Engineer: A lone tryptophan stands among the alanines and leucines of a mostly helical site on our target, filamentous hemagglutinin from Pseudomonadaceae.

The target sequence is: MPRIDVVSLVGSAVPAELRADGHMACWLLMVDGQPKAGPFASREAALACQAVWLLSTAARREGDSLLA

The starting minibinder, 89 residues long, is: SAQEEFEAALKRFTDNMQIVLLNPGLTLKEFLEIESSIKKDYKLMLEILKNNPIESKLTKEELVEKFDFLMGELGEQHKKVVARDKANQ

Co-folded model of the target and the binder:
Amino acid sequence: MPRIDVVSLVGSAVPAELRADGHMACWLLMVDGQPKAGPFASREAALACQAVWLLSTAARREGDSLLA
Amino acid sequence: SAQEEFEAALKRFTDNMQIVLLNPGLTLKEFLEIESSIKKDYKLMLEILKNNPIESKLTKEELVEKFDFLMGELGEQHKKVVARDKANQ
């Protein structure tokens, strides 16, 4: 039962490259408490990534490799 | 079996979505080829779900919600890739 969360970072926690482009927030995809994707400059991009991860695990009963 | 066919289509769909939504370097030609495959698998999965019991950690309604959300994101990515291709001319 993996936990797949979209978490926001704000202010000084936003990487300098994104801050330079005017982004004051970004989003990370967290899987079981570990960052697996991001930072995304839009929440929609993070939610799309989350949906892909959820669907990728939807039919699995054992922890088969996602890359195999 | 219908279950195996659905799972294969789902794996192709998710793999291809990762490529087109998360890979900034695709050419328009590459994007359109993968998009065509995504659309084919989307339709196949909906047909399988309509006609068969499918075992999944998500309900049928949750699956279709995620499919539809991602198809919307694909449409937005399509616009971006076309605009980028035009700008590079």

Analyst: Every structure and binding verdict here is computed, not measured.

Engineer: Taking that binder as the reference, is p.Lys66Met + p.Glu73Asn worth keeping?

Analyst: Not especially; predicted binding barely changes. In binder helix 3, Met66 keeps lysine's contact with target Leu55 and adds Ala51 and Leu54, without evident benefit. Asn73, like the glutamate, only grazes the target.

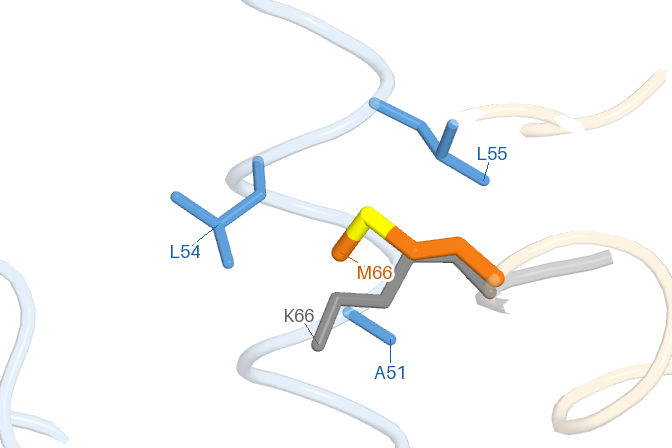
The p.Lys66Met swap, old side chain gray and new orange, with target Ala51, Leu54 and Leu55 in blue. The close-ups each come from a single predicted structure, whose polar contacts are dashed; only those that persist from model to model count as bonds in the text.

Engineer: Does p.Phe67Ser + p.Phe69His compromise binding?

Analyst: Yes, it is predicted to. In helix 3, Phe67 rests on target Leu55, and Phe69 on target Leu47, Ala48 and Ala51. Their more polar replacements only brush that surface, and contacts gained elsewhere apparently cannot offset the lost hydrophobic packing.

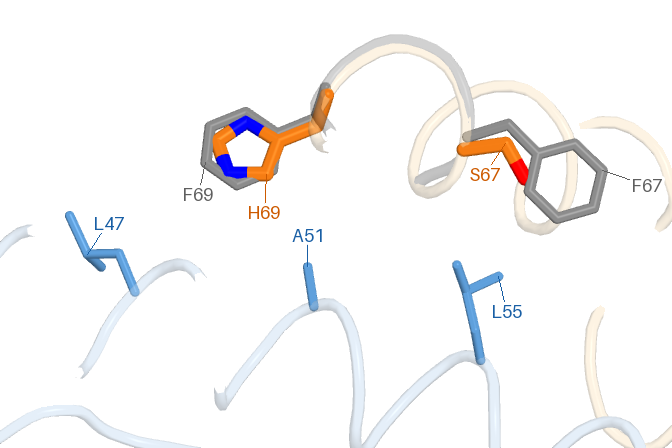
The p.Phe67Ser + p.Phe69His swaps near target Leu47, Ala51 and Leu55, with the old binder laid onto the new pose.

Engineer: Is p.Leu22Ile + p.Lys57Arg an improvement?

Analyst: No; modelled binding is neither better nor worse. Position 22, in helix 1, loses target Phe40. In the binder's loop, Arg57 meets target Met1, giving up lysine's packing and backbone hydrogen bond with target Ala58.

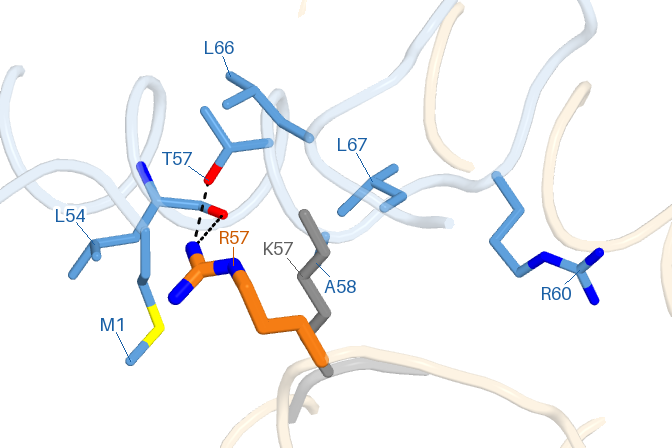
The p.Lys57Arg swap, with target residues including Met1 and Ala58.

Engineer: Suppose p.Leu58Phe + p.Phe69Asp is present. Is this a poorer binder?

Analyst: Yes, a poorer one in the prediction. The reference sets loop residue Leu58 against target Ala58, and binder Phe69 against a nonpolar patch. This candidate has no reliable placement. Burying aspartate's charge may be costly, but the bulkier loop residue could also contribute.

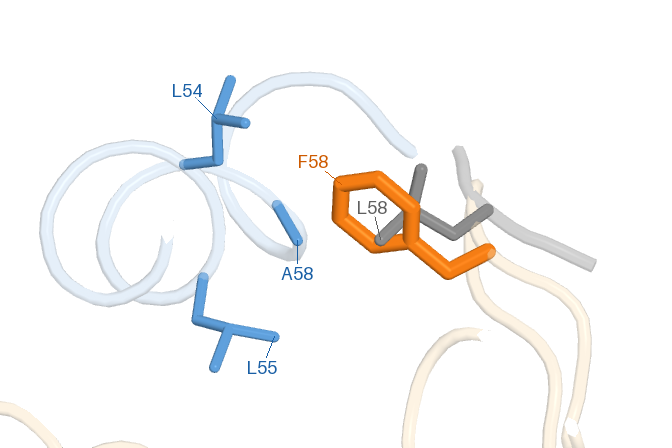
The p.Leu58Phe swap, with target Leu54, Leu55 and Ala58.

Engineer: Is p.Glu7Leu + p.Lys11Phe worse than the reference?

Analyst: No, its computed binding is equivalent. Both helix 1 positions go from glancing contact to lying against target Ala59, and Leu7 also reaches target Arg61. Extra hydrophobic surface here seems to add little.

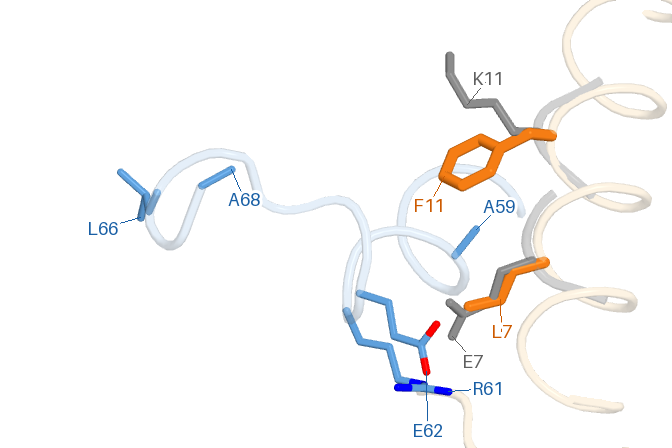
The p.Glu7Leu + p.Lys11Phe swaps, with target residues including Ala59 and Arg61.

Engineer: Would p.Leu22Val + p.Glu73Arg be worth adopting?

Analyst: Not especially; expected binding hardly moves. Arg73 settles against the oppositely charged target Glu44, but Val22 loses target Phe40, and binder Gln18 slips off target Val52.

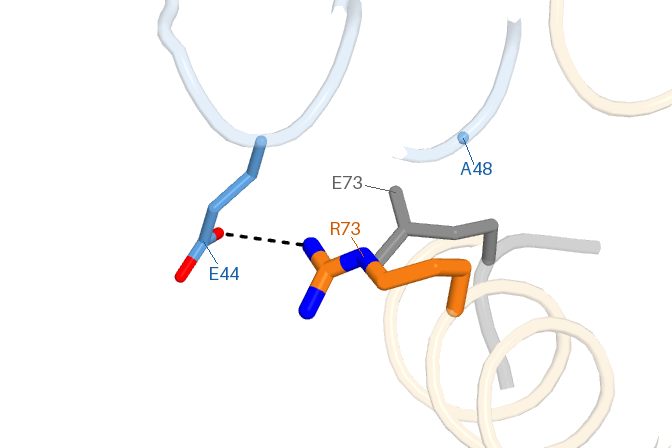
The p.Glu73Arg swap, with target Glu44 and Ala48.

Engineer: Does p.Leu70Phe + p.Glu73Arg weaken binding?

Analyst: Yes, predicted binding falls sharply, and no dependable pose emerges. In the reference, Leu70 of helix 3 nestles among target Ala48, Ala51 and Val52. Since Arg73 is tolerated in the previous candidate, the likelier problem is a ring too large for that space.

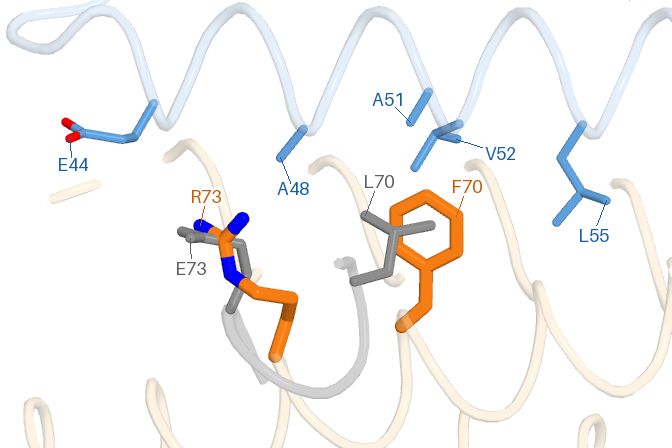
The p.Leu70Phe + p.Glu73Arg swaps, with target Glu44, Ala48, Ala51 and Val52.

Engineer: Does p.Leu70Met + p.Glu73Asn represent an improvement?

Analyst: No, a large predicted regression, with the new contacts uncertain. Asn73 is tolerated earlier, so suspicion falls on Met70. Methionine is also hydrophobic, which suggests that leucine's branched shape matters.

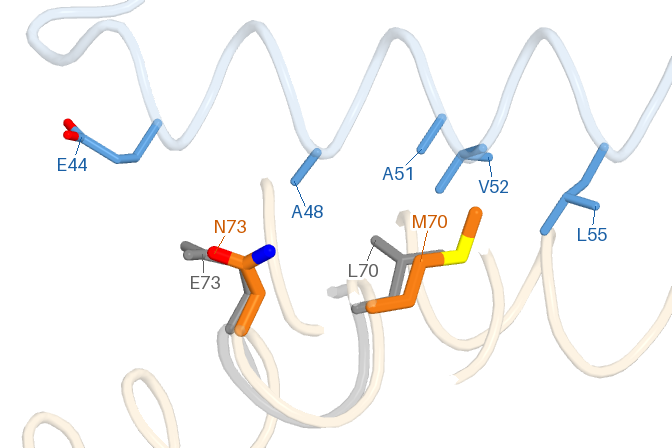
The p.Leu70Met + p.Glu73Asn swaps, with target Glu44, Ala48, Ala51 and Val52.

Engineer: With p.Leu10Phe + p.Leu21Arg, would the binder be poorer?

Analyst: Yes, far poorer as modelled, with no trustworthy pose. In helix 1 of the reference, Leu10 leans on target Leu55 and Leu21 skims target Ala48. Added bulk, a charge beside nonpolar surface, or both could be responsible.

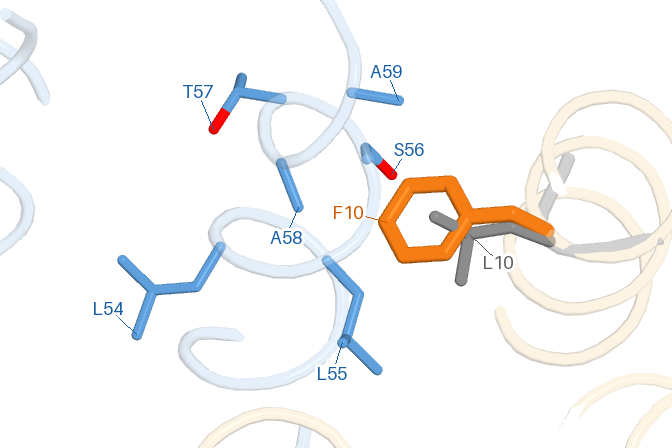
The p.Leu10Phe swap laid onto the earlier pose, with target Leu54 through Ala59.

Engineer: Is p.Gln18Phe + p.Glu73Trp worse at binding than the reference?

Analyst: No, it is predicted to be far better, and becomes the reference. In helix 1, Phe18 keeps glutamine's contact with target Val52 and adds the site's tryptophan, Trp53. Binder Trp73 lies against target Glu44 and Ala48, which glutamate only grazes. Binder Thr14, Met17 and Leu21 gain target Ser56, Val52 and Ala48, respectively. The rings plausibly bury more surface, though neither swap can be credited alone.

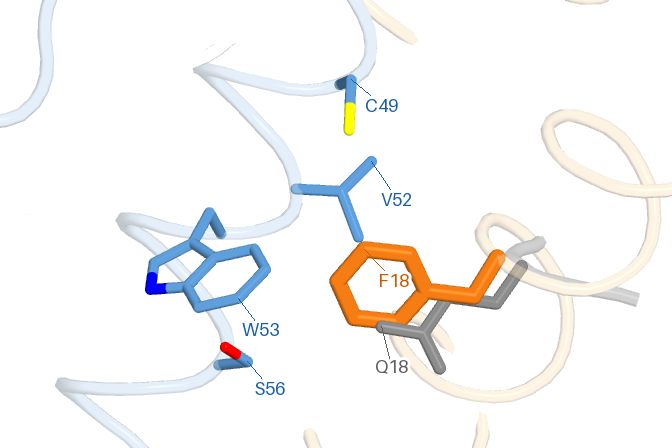
The p.Gln18Phe swap, with target Cys49, Val52, Trp53 and Ser56.

Engineer: If p.Lys11Tyr + p.Leu21Glu is added, is it worth keeping?

Analyst: No, computed binding declines. Leu21 now covers target Ala45, Ala48, Cys49 and Val52, whereas Glu21 retains only Cys49, probably because a carboxylate suits this nonpolar patch poorly. Binder position 11 goes from no stable contact to brushing target Arg60.

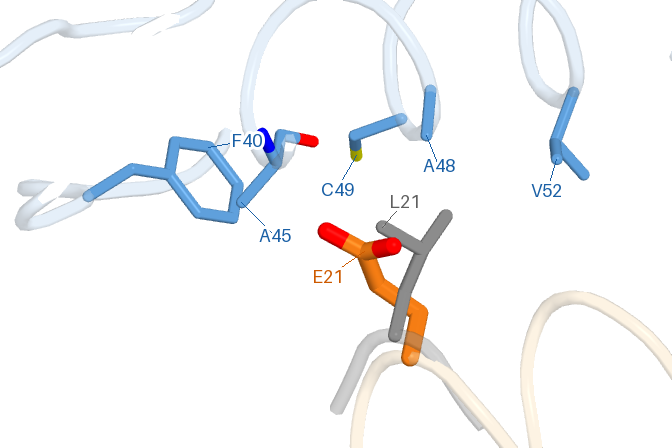
The p.Leu21Glu swap, with target Phe40, Ala45, Ala48, Cys49 and Val52.

Engineer: Does p.Leu21Ile + p.Leu63Thr compromise binding?

Analyst: No, it is a predicted improvement, and both swaps join the reference. Ile21 trades target Ala45 for Phe40, while binder Phe18, Leu22 and Trp73 gain target Cys49, Phe40 and Ala45, respectively. Position 63, in helix 3, skims target Leu55 either way. Isoleucine's branching may fit more snugly, but its effect is not isolated.

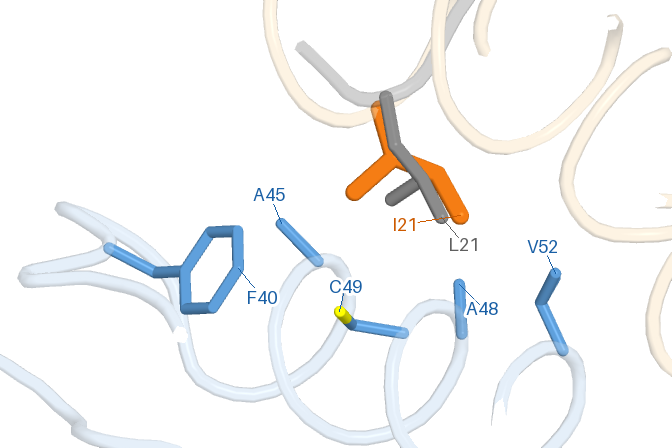
The p.Leu21Ile swap, with target Phe40, Ala45, Ala48, Cys49 and Val52.

Engineer: Is p.Leu10Phe + p.Ile21Phe an improvement?

Analyst: No, a steep regression in modelled binding. Phe10 keeps target Leu55 but exchanges Ala59 for Ser56, and Phe21 loses target Phe40. Binder Thr14, Met17 and Phe18 lose target Ser56, Val52 and Trp53, respectively, as though the added bulk displaces helix 1.

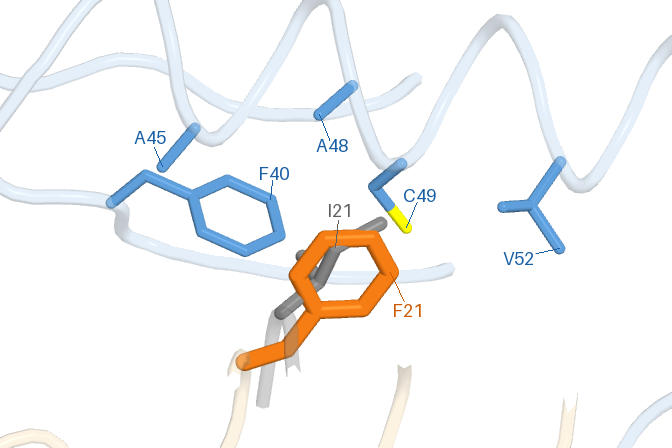
The p.Ile21Phe swap, with target Phe40, Ala45, Ala48, Cys49 and Val52.

Engineer: Suppose the binder carries p.Phe18Arg + p.Ile21Leu. Is it poorer?

Analyst: Yes, it is expected to be. Arg18 keeps target Val52 and hydrogen-bonds to Ser56, but leaves Cys49 and Trp53. Leu21 regains target Ala45 while losing Phe40 and Val52, and other contacts loosen too. The hydrogen bond apparently cannot repay the lost packing.

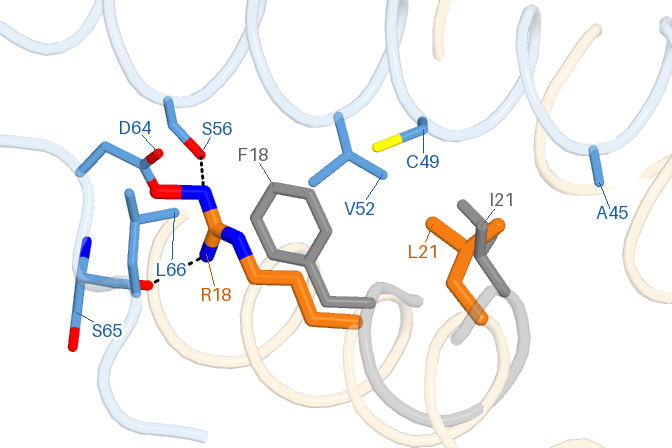
The p.Phe18Arg + p.Ile21Leu swaps, with target residues including Ala45, Cys49, Val52 and Ser56.

Engineer: Is p.Glu4Asn + p.Met17Ala worse than the reference?

Analyst: No, predicted binding is equivalent, so the reference stands. In helix 1, position 4 has no lasting contact either way. Ala17 still touches target Val52, so methionine's length seems unnecessary.

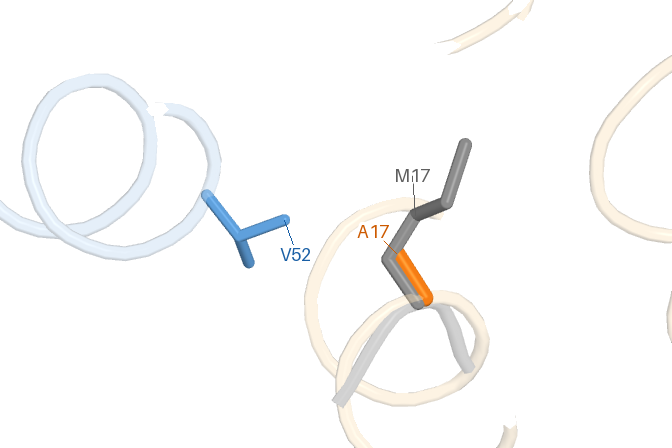
The p.Met17Ala swap, with target Val52.

Engineer: Would p.Thr14Val + p.Leu70Phe be worth keeping?

Analyst: No, computed binding drops heavily, and the binder cannot be placed with confidence. In the reference, Thr14 meets target Val52, Leu55 and Ser56, and Leu70 meets target Ala48, Ala51 and Val52. Crowding by Phe70 would fit the earlier result, though losing threonine's hydroxyl may matter too.

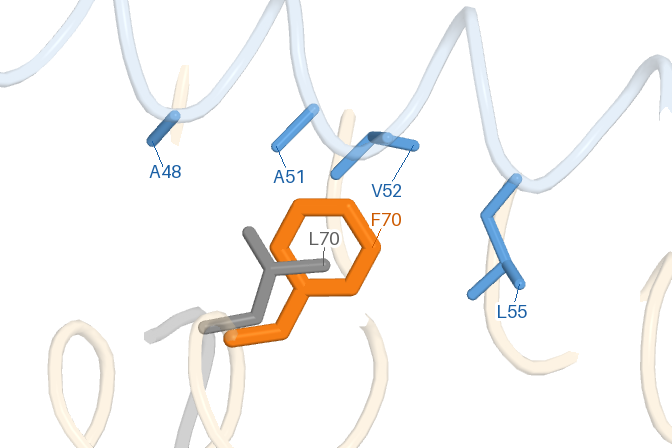
The p.Leu70Phe swap, with target Ala48, Ala51, Val52 and Leu55.

Engineer: Which candidate is best overall?

Analyst: The one carrying p.Gln18Phe + p.Leu21Ile + p.Leu63Thr + p.Glu73Trp. It has a confidently modelled interface and is predicted to bind far better than the start.

Its sequence is: SAQEEFEAALKRFTDNMFIVILNPGLTLKEFLEIESSIKKDYKLMLEILKNNPIESKLTKEETVEKFDFLMGWLGEQHKKVVARDKANQ

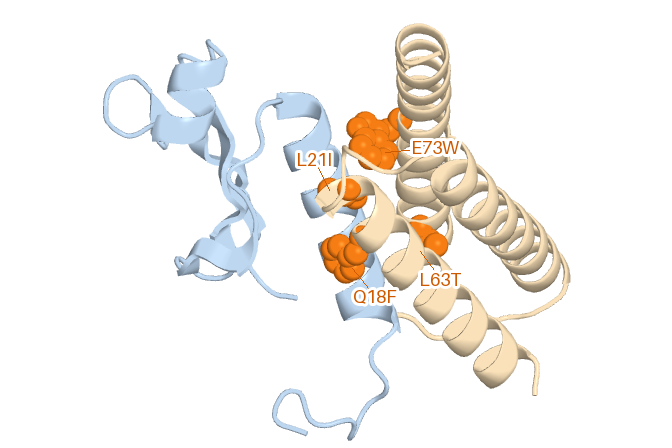
The whole final complex, target pale blue and binder pale orange, with side chains that differ from the start as orange spheres.

Engineer: So what does this target want from a binder?

Analyst: The predictions favor closely fitted hydrophobic side chains along the target helix. From binder helix 1, that means leucine at 10 on target Leu55, phenylalanine at 18 on target Val52 and Trp53, and isoleucine at 21 reaching target Phe40, with Thr14 retained. From helix 3, it means phenylalanines at 67 and 69, tryptophan at 73 over target Glu44, Ala45 and Ala48, and especially leucine at 70 among target Ala48, Ala51 and Val52.

Because the swaps come in pairs, these preferences are inferences. The predictions disfavor candidates with charge at binder positions 18, 21 or 69, polar replacements for the 67 and 69 pair, phenylalanine at 10, 21 or 70, or even methionine at 70.